# Mutating a nanobody against an HPt domain-containing protein

The target is an HPt domain-containing protein from Kiritimatiellales.

Target sequence: MSDGGNPREWIAEYIPDLEQRMNAFAVEAMEMDEELKEAFCSELALQSGELEAGLRDNDHERIRRAAHSIKGMGGTIGLPEISVLAEEIGSCVKEGREERCAELARAFIQWSRNYTGQGS

Starting nanobody, numbered sequentially along the chain: DVQLVESGGGVVQPGGSLRLSCVASGYTFDFPLLGWYRQAPGKEREKVAHILASGDISYADSAKGRFTISRDESKNTVYLQMNSLRPEDTAAYYCRAFNLNSGADYWGQGTLVTVSS

A model of the two together, with the target as the first chain:
């Protein structure tokens, strides 16, 4: 991945109204020290694993919980676009849009692997 | 609201041991990051140890082999067992808990550890 682009750019291809929706998650990004960055990456890997397992097992509640957790953290770390993506995953699960849910979830999982340095 | 209260500090001779406790009041004890930090007079605050929600534990080089972080979820408490204490361990020790969803970065008021003869 190394230069797979800004997450905002590729998320916009899936969610055309991304810029408008980001406002709901645009909080003042906190300054993150090294321990907070490490905790974020650890939590991201954990929730990405939950999302992947939910897809594998067709476990809608597991997907919903993972998406809810991801939605809560994106704005805090200065990536409100991730919160929008997670919100859309949650909506897709609730509305029974399985193909779109899987598409968005797999894109998130791939991005998170590169972000945490677990993808290659 | 979450409030962190440290205890267990004091004066101890070199080579001695202390066990610090940090009790979280209010909300349930479910944080992506729990940790111990310290600040000696005239120095920057530094990490001593942390434990992540994954269970992963990390120690500063100065603490490895001498200090042990652990937690007891039933008591909403995180511990720092400090053995083989040295004068350079003299510092105020702070407990930290961080909630990624809210962005809440909680710090205790600190407990003083003095290592001297």

All structures and outcomes here come from computation, and no affinity was measured.

## 1. L33P and R96Y

Together, L33P in CDR1 and R96Y in CDR3 were predicted to weaken binding severely relative to the starting nanobody, the initial reference. Binder L33 had rested against target E35, while R96 formed a salt bridge with target D33 and touched L36. The variant could not be placed reliably. Tyrosine removes the charge and proline constrains the backbone, so either could have been responsible.

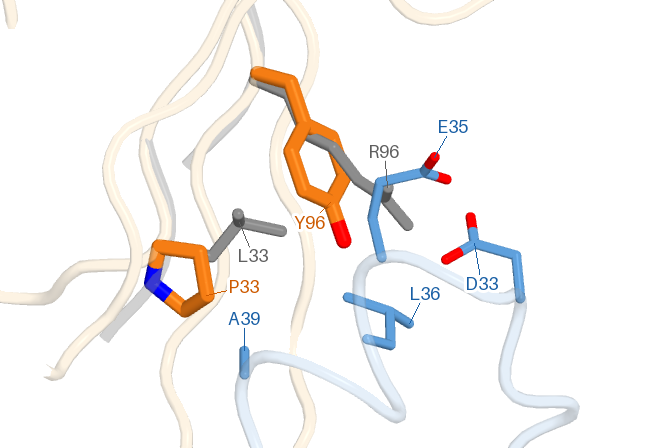
R96Y and L33P laid onto the earlier pose near target D33, E35, L36 and A39, with old side chains gray, new ones orange and target residues blue. In every panel, a dashed line is a polar contact in that particular model; the discussion ignores those that don't recur across predictions.

## 2. R96P

With R96P alone, predicted affinity was far lower, and no dependable complex emerged. Proline cannot reproduce the binder's salt bridge to target D33, and it may also have distorted the base of CDR3.

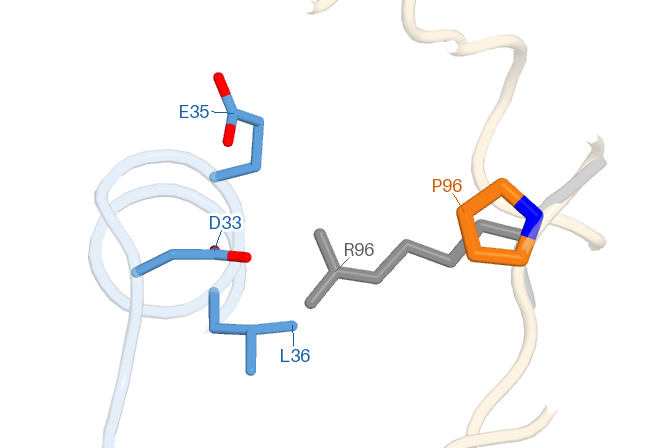
R96P laid onto the earlier pose, with target D33, E35 and L36.

## 3. F98D

The CDR3 mutation F98D gave a much poorer predicted binder. The phenylalanine had lain against target M30 and L36, both hydrophobic. The variant's pose was uncertain, but a short carboxylate would presumably pay to shed water there and gain little in return.

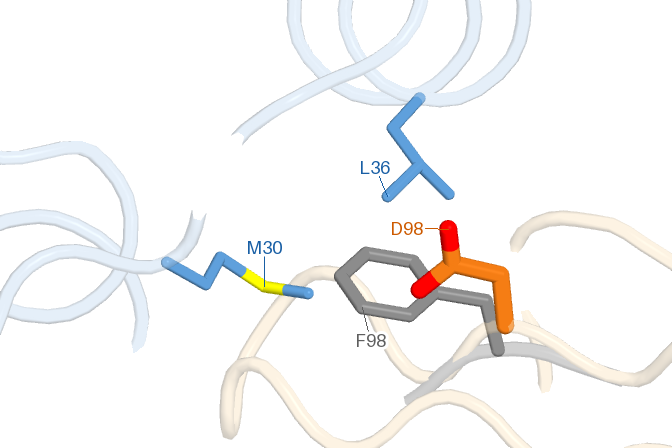
F98D laid onto the earlier pose, with target M30 and L36.

## 4. L52T

L52T, in CDR2, was predicted to diminish binding sharply and left no trustworthy pose. The leucine had contacted target A39. An alanine offers only a methyl group, and threonine, shorter and more polar than leucine, may have covered it poorly.

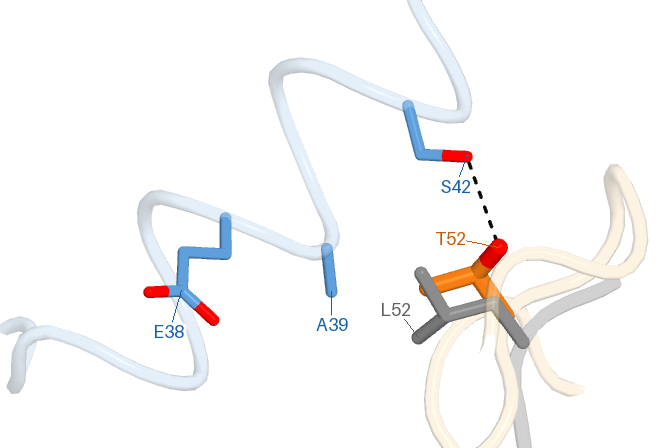
L52T with target E38, A39 and S42.

## 5. R96F

R96F was also predicted to weaken binding greatly, again without a credible complex. Phenylalanine could in principle keep a hydrophobic contact with target L36, but it offers nothing to D33. Since both a ring and a proline had fared badly here, I inferred that the arginine's charge mattered.

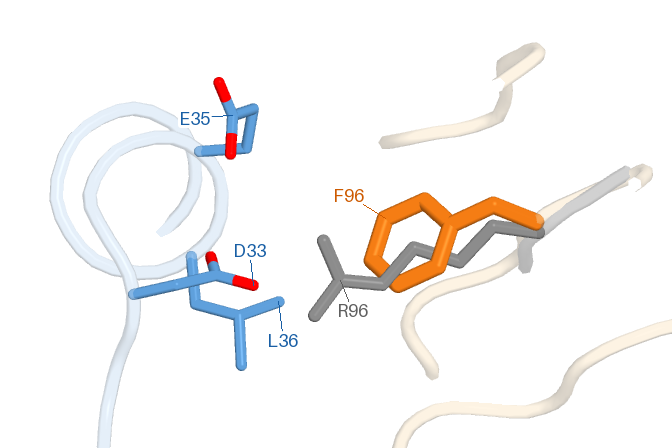
R96F laid onto the earlier pose, with target D33, E35 and L36.

## 6. A53R

A53R, in CDR2, was predicted to boost binding substantially and became the reference. The alanine had only grazed target E43. Arginine reached far enough to form a salt bridge with it and lay against both E43 and L46, apparently making use of its charged tip and its aliphatic stem. Binder P32 also gained contact with target E43, S54 with L46, and N101 with G72.

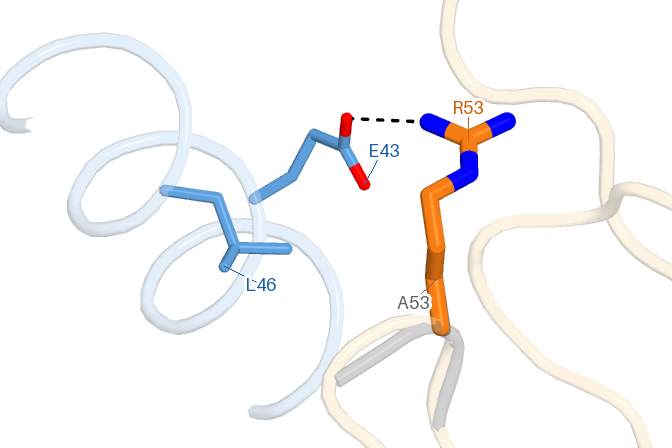
A53R with target E43 and L46.

## 7. G103S

G103S, in CDR3, left predicted affinity essentially unchanged and was not kept. The glycine had been at the fringe of target M30 and T76, and serine made a hydrogen bond to T76. Binder H50 added a hydrogen bond to target E38, and L100 a side-chain contact with T76. These additions brought no net benefit, perhaps because polar groups give up bonds to water to make new ones.

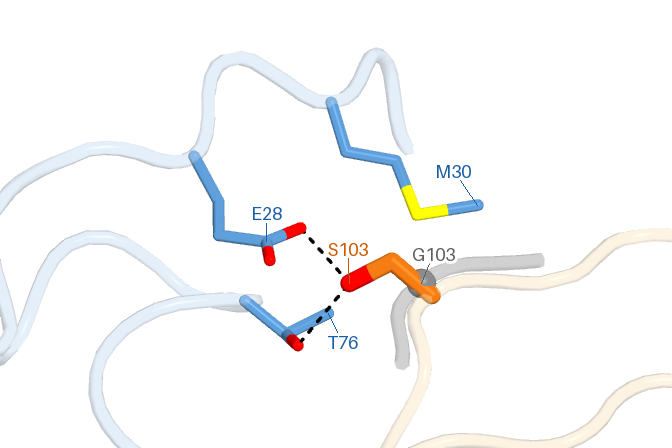
G103S with target E28, M30 and T76.

## 8. S54T

The CDR2 mutation S54T made no appreciable difference to predicted binding, so the reference stayed. Serine had hydrogen-bonded to target S42 and touched L46, whereas threonine kept only the L46 contact. The hydrogen bond therefore seemed dispensable.

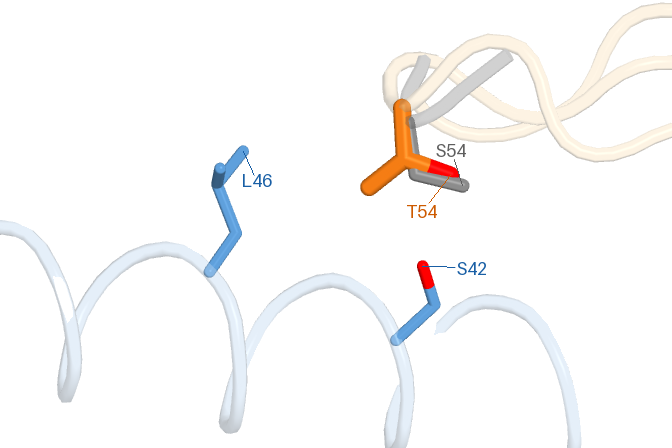
S54T with target S42 and L46.

## 9. L33I and R96Q

Combining L33I with R96Q produced a far poorer predicted binder, with no reliable placement. In the reference, binder R96 paired with both D33 and E35 of the target and touched L36, while L33 leaned on E35. Glutamine is long and polar but neutral, so the result fitted a need for positive charge, although the isoleucine may have contributed.

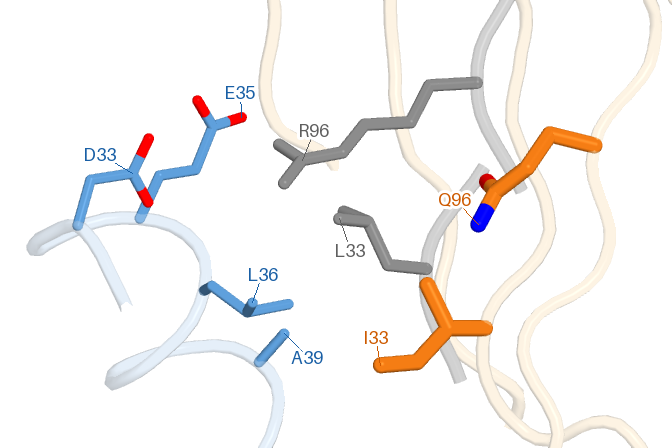
L33I and R96Q with target D33, E35, L36 and A39.

## 10. R53Y and L100I

Predicted affinity fell steeply with R53Y and L100I, and the binding mode was unresolved. Tyrosine removed the charge that had paired with target E43. In CDR3, L100 had nestled among target F40, E43 and M73, with its backbone hydrogen-bonded to T76. Isoleucine branches closer to the backbone and might fit differently, but the two effects could not be separated.

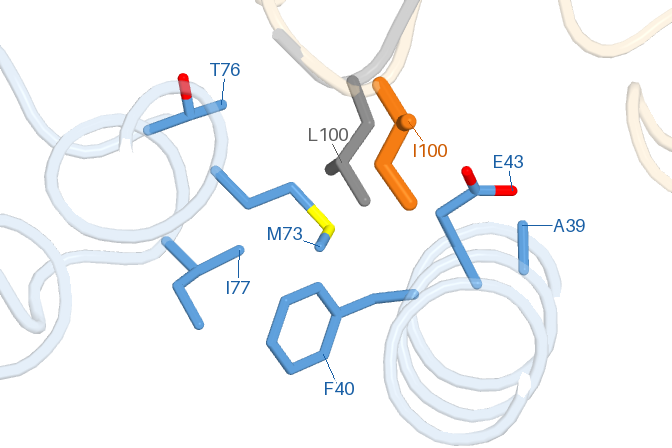
L100I with target A39, F40, E43, M73, T76 and I77.

## 11. P32A and S102A

P32A in CDR1 and S102A in CDR3 were together predicted to strengthen binding, and both entered the reference. Binder P32 had pressed against target E43, whereas alanine only skimmed A39 and E43. Position 102 remained marginal to target T76. The new contacts appeared elsewhere: binder L33 reached target A39, and F98 reached M32 and A39. The loops may have settled more closely, though neither mutation could be credited individually.

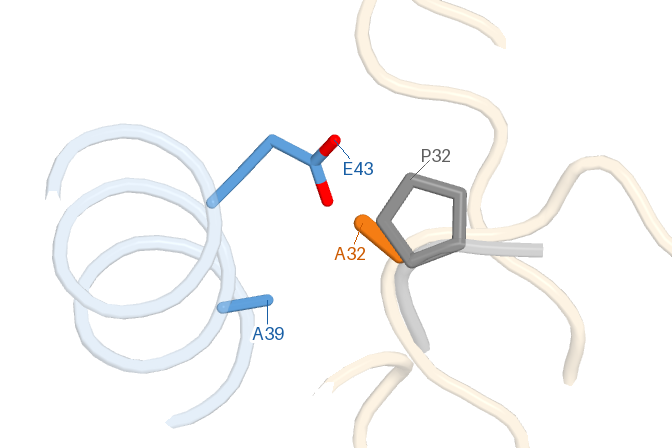
P32A with target A39 and E43.

## 12. S54N and N101L

With S54N and N101L, predicted binding was about the same, and neither was carried forward. Asparagine at binder position 54 preserved the hydrogen bond to target S42 but lost L46. Leucine at 101, in CDR3, kept the contact with target G72 and added S69, while binder H50 met target E35. Either these positions were tolerant or the changes offset each other.

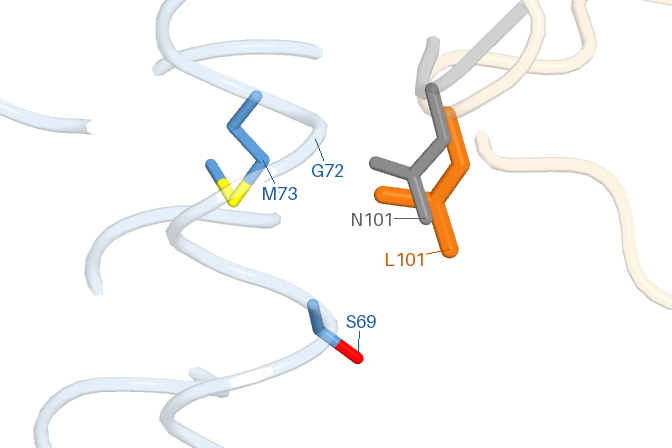
N101L with target S69, G72 and M73.

## 13. S54T and L100P

S54T paired with L100P gave higher predicted affinity, and this variant became the reference. T54 lost the L46 contact and the hydrogen bond to target S42, which it now only brushed. P100 gave up leucine's side-chain contact with target T76 but retained F40, E43, M73 and the backbone hydrogen bond to T76.

Nearby, binder G103 gained a backbone hydrogen bond to T76, N101 reached target S69, and F98 exchanged target M32 for F40. Because S54T had been neutral alone, proline was the likelier contributor, perhaps by holding CDR3 in a suitable shape. It was not tested by itself, however.

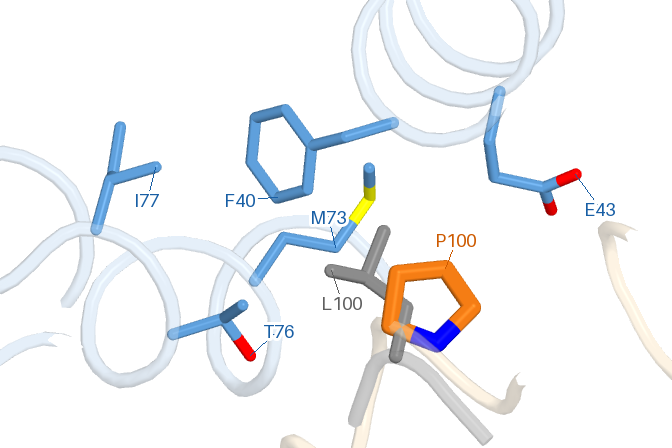
L100P with target F40, E43, M73, T76 and I77.

## 14. L52V and F98Y

L52V with F98Y was predicted to diminish binding, so the reference stood. Valine still touched target A39, and tyrosine kept phenylalanine's partners, target M30, L36, A39 and F40. Binder G103 lost its hydrogen bond to T76, while H50 gained a contact with target E35 and R96 a salt bridge to it. A shorter side chain at 52 or a hydroxyl in a hydrophobic patch could have been costly, but the contacts did not settle the cause.

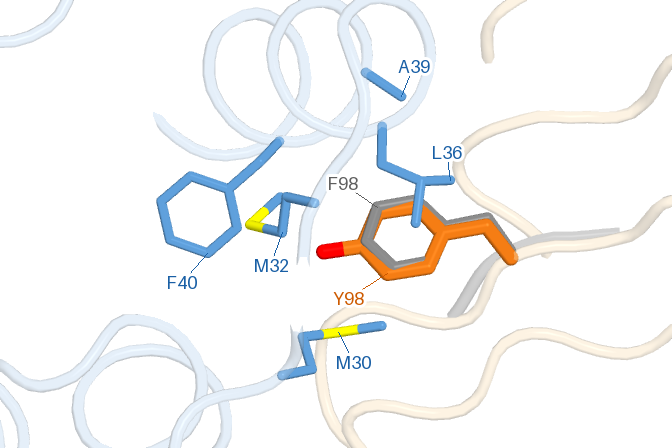
F98Y with target M30, M32, L36, A39 and F40.

## 15. F98M

F98M alone made a much poorer predicted binder. Methionine kept target L36 and picked up E35, but let go of M30, A39 and F40. The disturbance spread, as binder L52 lost target A39, R53 lost L46 and R96 lost L36. A hydrogen bond from H50 to target E38 and new contacts of P100 with A39 and N101 with M73 did not compensate. Hydrophobicity alone was evidently insufficient, and the broad, rigid ring seemed to matter.

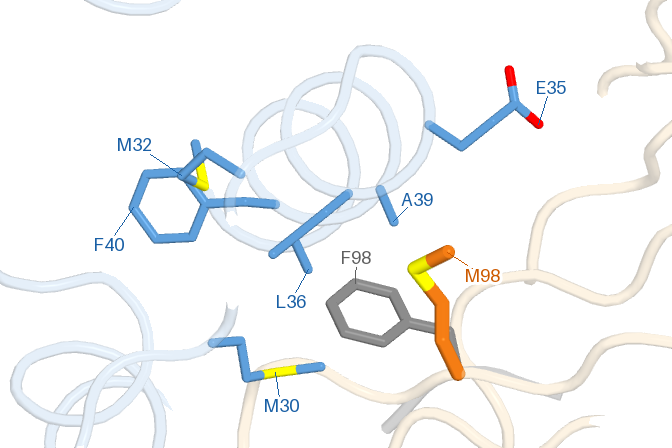
F98M with target M30, M32, E35, L36, A39 and F40.

## 16. L33Y and R53Y

The double mutation L33Y and R53Y was predicted to weaken binding and was not adopted. Binder Y33 retained target E35 and A39, adding a hydrogen bond to E35 and a contact with L36. Y53 stayed against target L46 but lost E43 entirely. The missing salt bridge plausibly outweighed any gain at position 33, although neither tyrosine was examined alone.

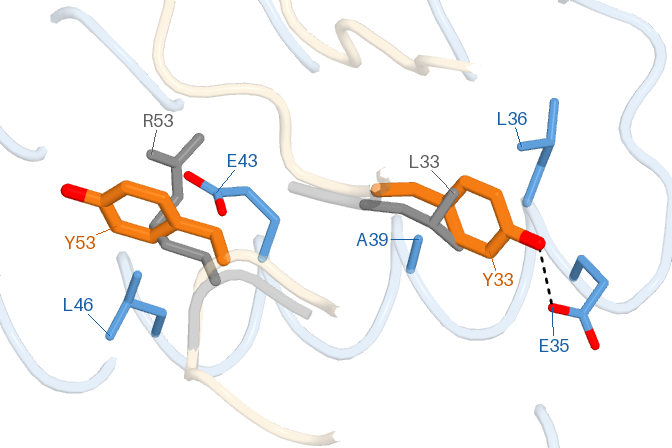
L33Y and R53Y with target E35, L36, A39, E43 and L46.

## 17. F98K and G103T

For F98K with G103T, predicted affinity was far lower and no convincing pose was found. Lysine replaced the ring that had covered target M30, L36, A39 and F40 with a flexible, charged chain, consistent with the earlier losses at that position. Threonine may also have hindered the backbone hydrogen bond from binder G103 to target T76.

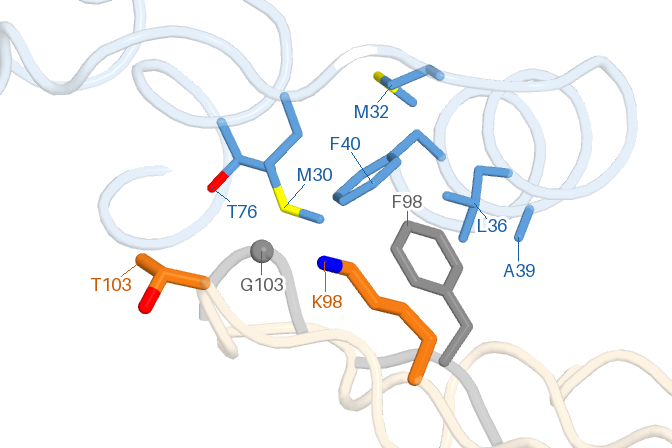
F98K and G103T with target M30, M32, L36, A39, F40 and T76.

## 18. R53V and D105F

R53V and D105F together were predicted to diminish binding drastically, leaving the complex poorly defined. Valine lacks the charge and reach with which R53 had engaged target E43 and L46. In CDR3, D105 had touched target L36, and a bulky ring might have crowded that spot. The share of each mutation remained unknown.

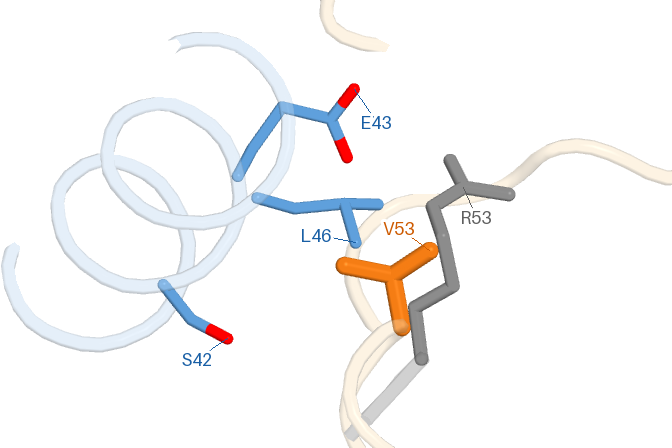
R53V with target S42, E43 and L46.

## The best design and what the target wants

Variant 13 was the best overall, carrying P32A, A53R, S54T, L100P and S102A. It had a confidently modelled interface and was a far better predicted binder than the starting nanobody.

Final sequence: DVQLVESGGGVVQPGGSLRLSCVASGYTFDFALLGWYRQAPGKEREKVAHILRTGDISYADSAKGRFTISRDESKNTVYLQMNSLRPEDTAAYYCRAFNPNAGADYWGQGTLVTVSS

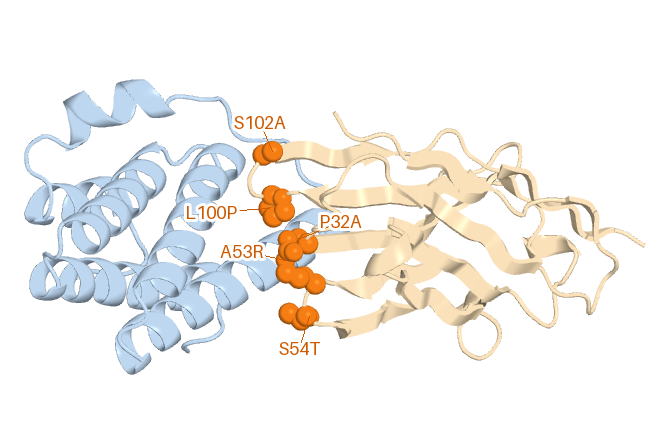
The final complex, with the target pale blue, the binder pale orange and side chains that differ from the start as orange spheres.

The predictions favored a hydrophobic center flanked by positive charges. Binder F98 supplied an aromatic ring for target M30, L36, A39 and F40, and P100 a compact, nonpolar one for F40, E43 and M73. Arginine at binder 96 paired with target D33, and arginine at 53 paired with E43 while lying against L46.

Around these, binder L33 and L52 covered target A39, framework Y37 and K47 met E35, and the backbone at 100 and 103 hydrogen-bonded to T76. Alanines at binder 32 and 102 were favored as a pair, while positions 54 and 101 appeared more permissive.

The predictions argued against removing either arginine, putting a charged or flexible side chain at 98, or shortening L52. Extra contacts were not a reliable guide, since several variants gained hydrogen bonds without any rise in predicted affinity.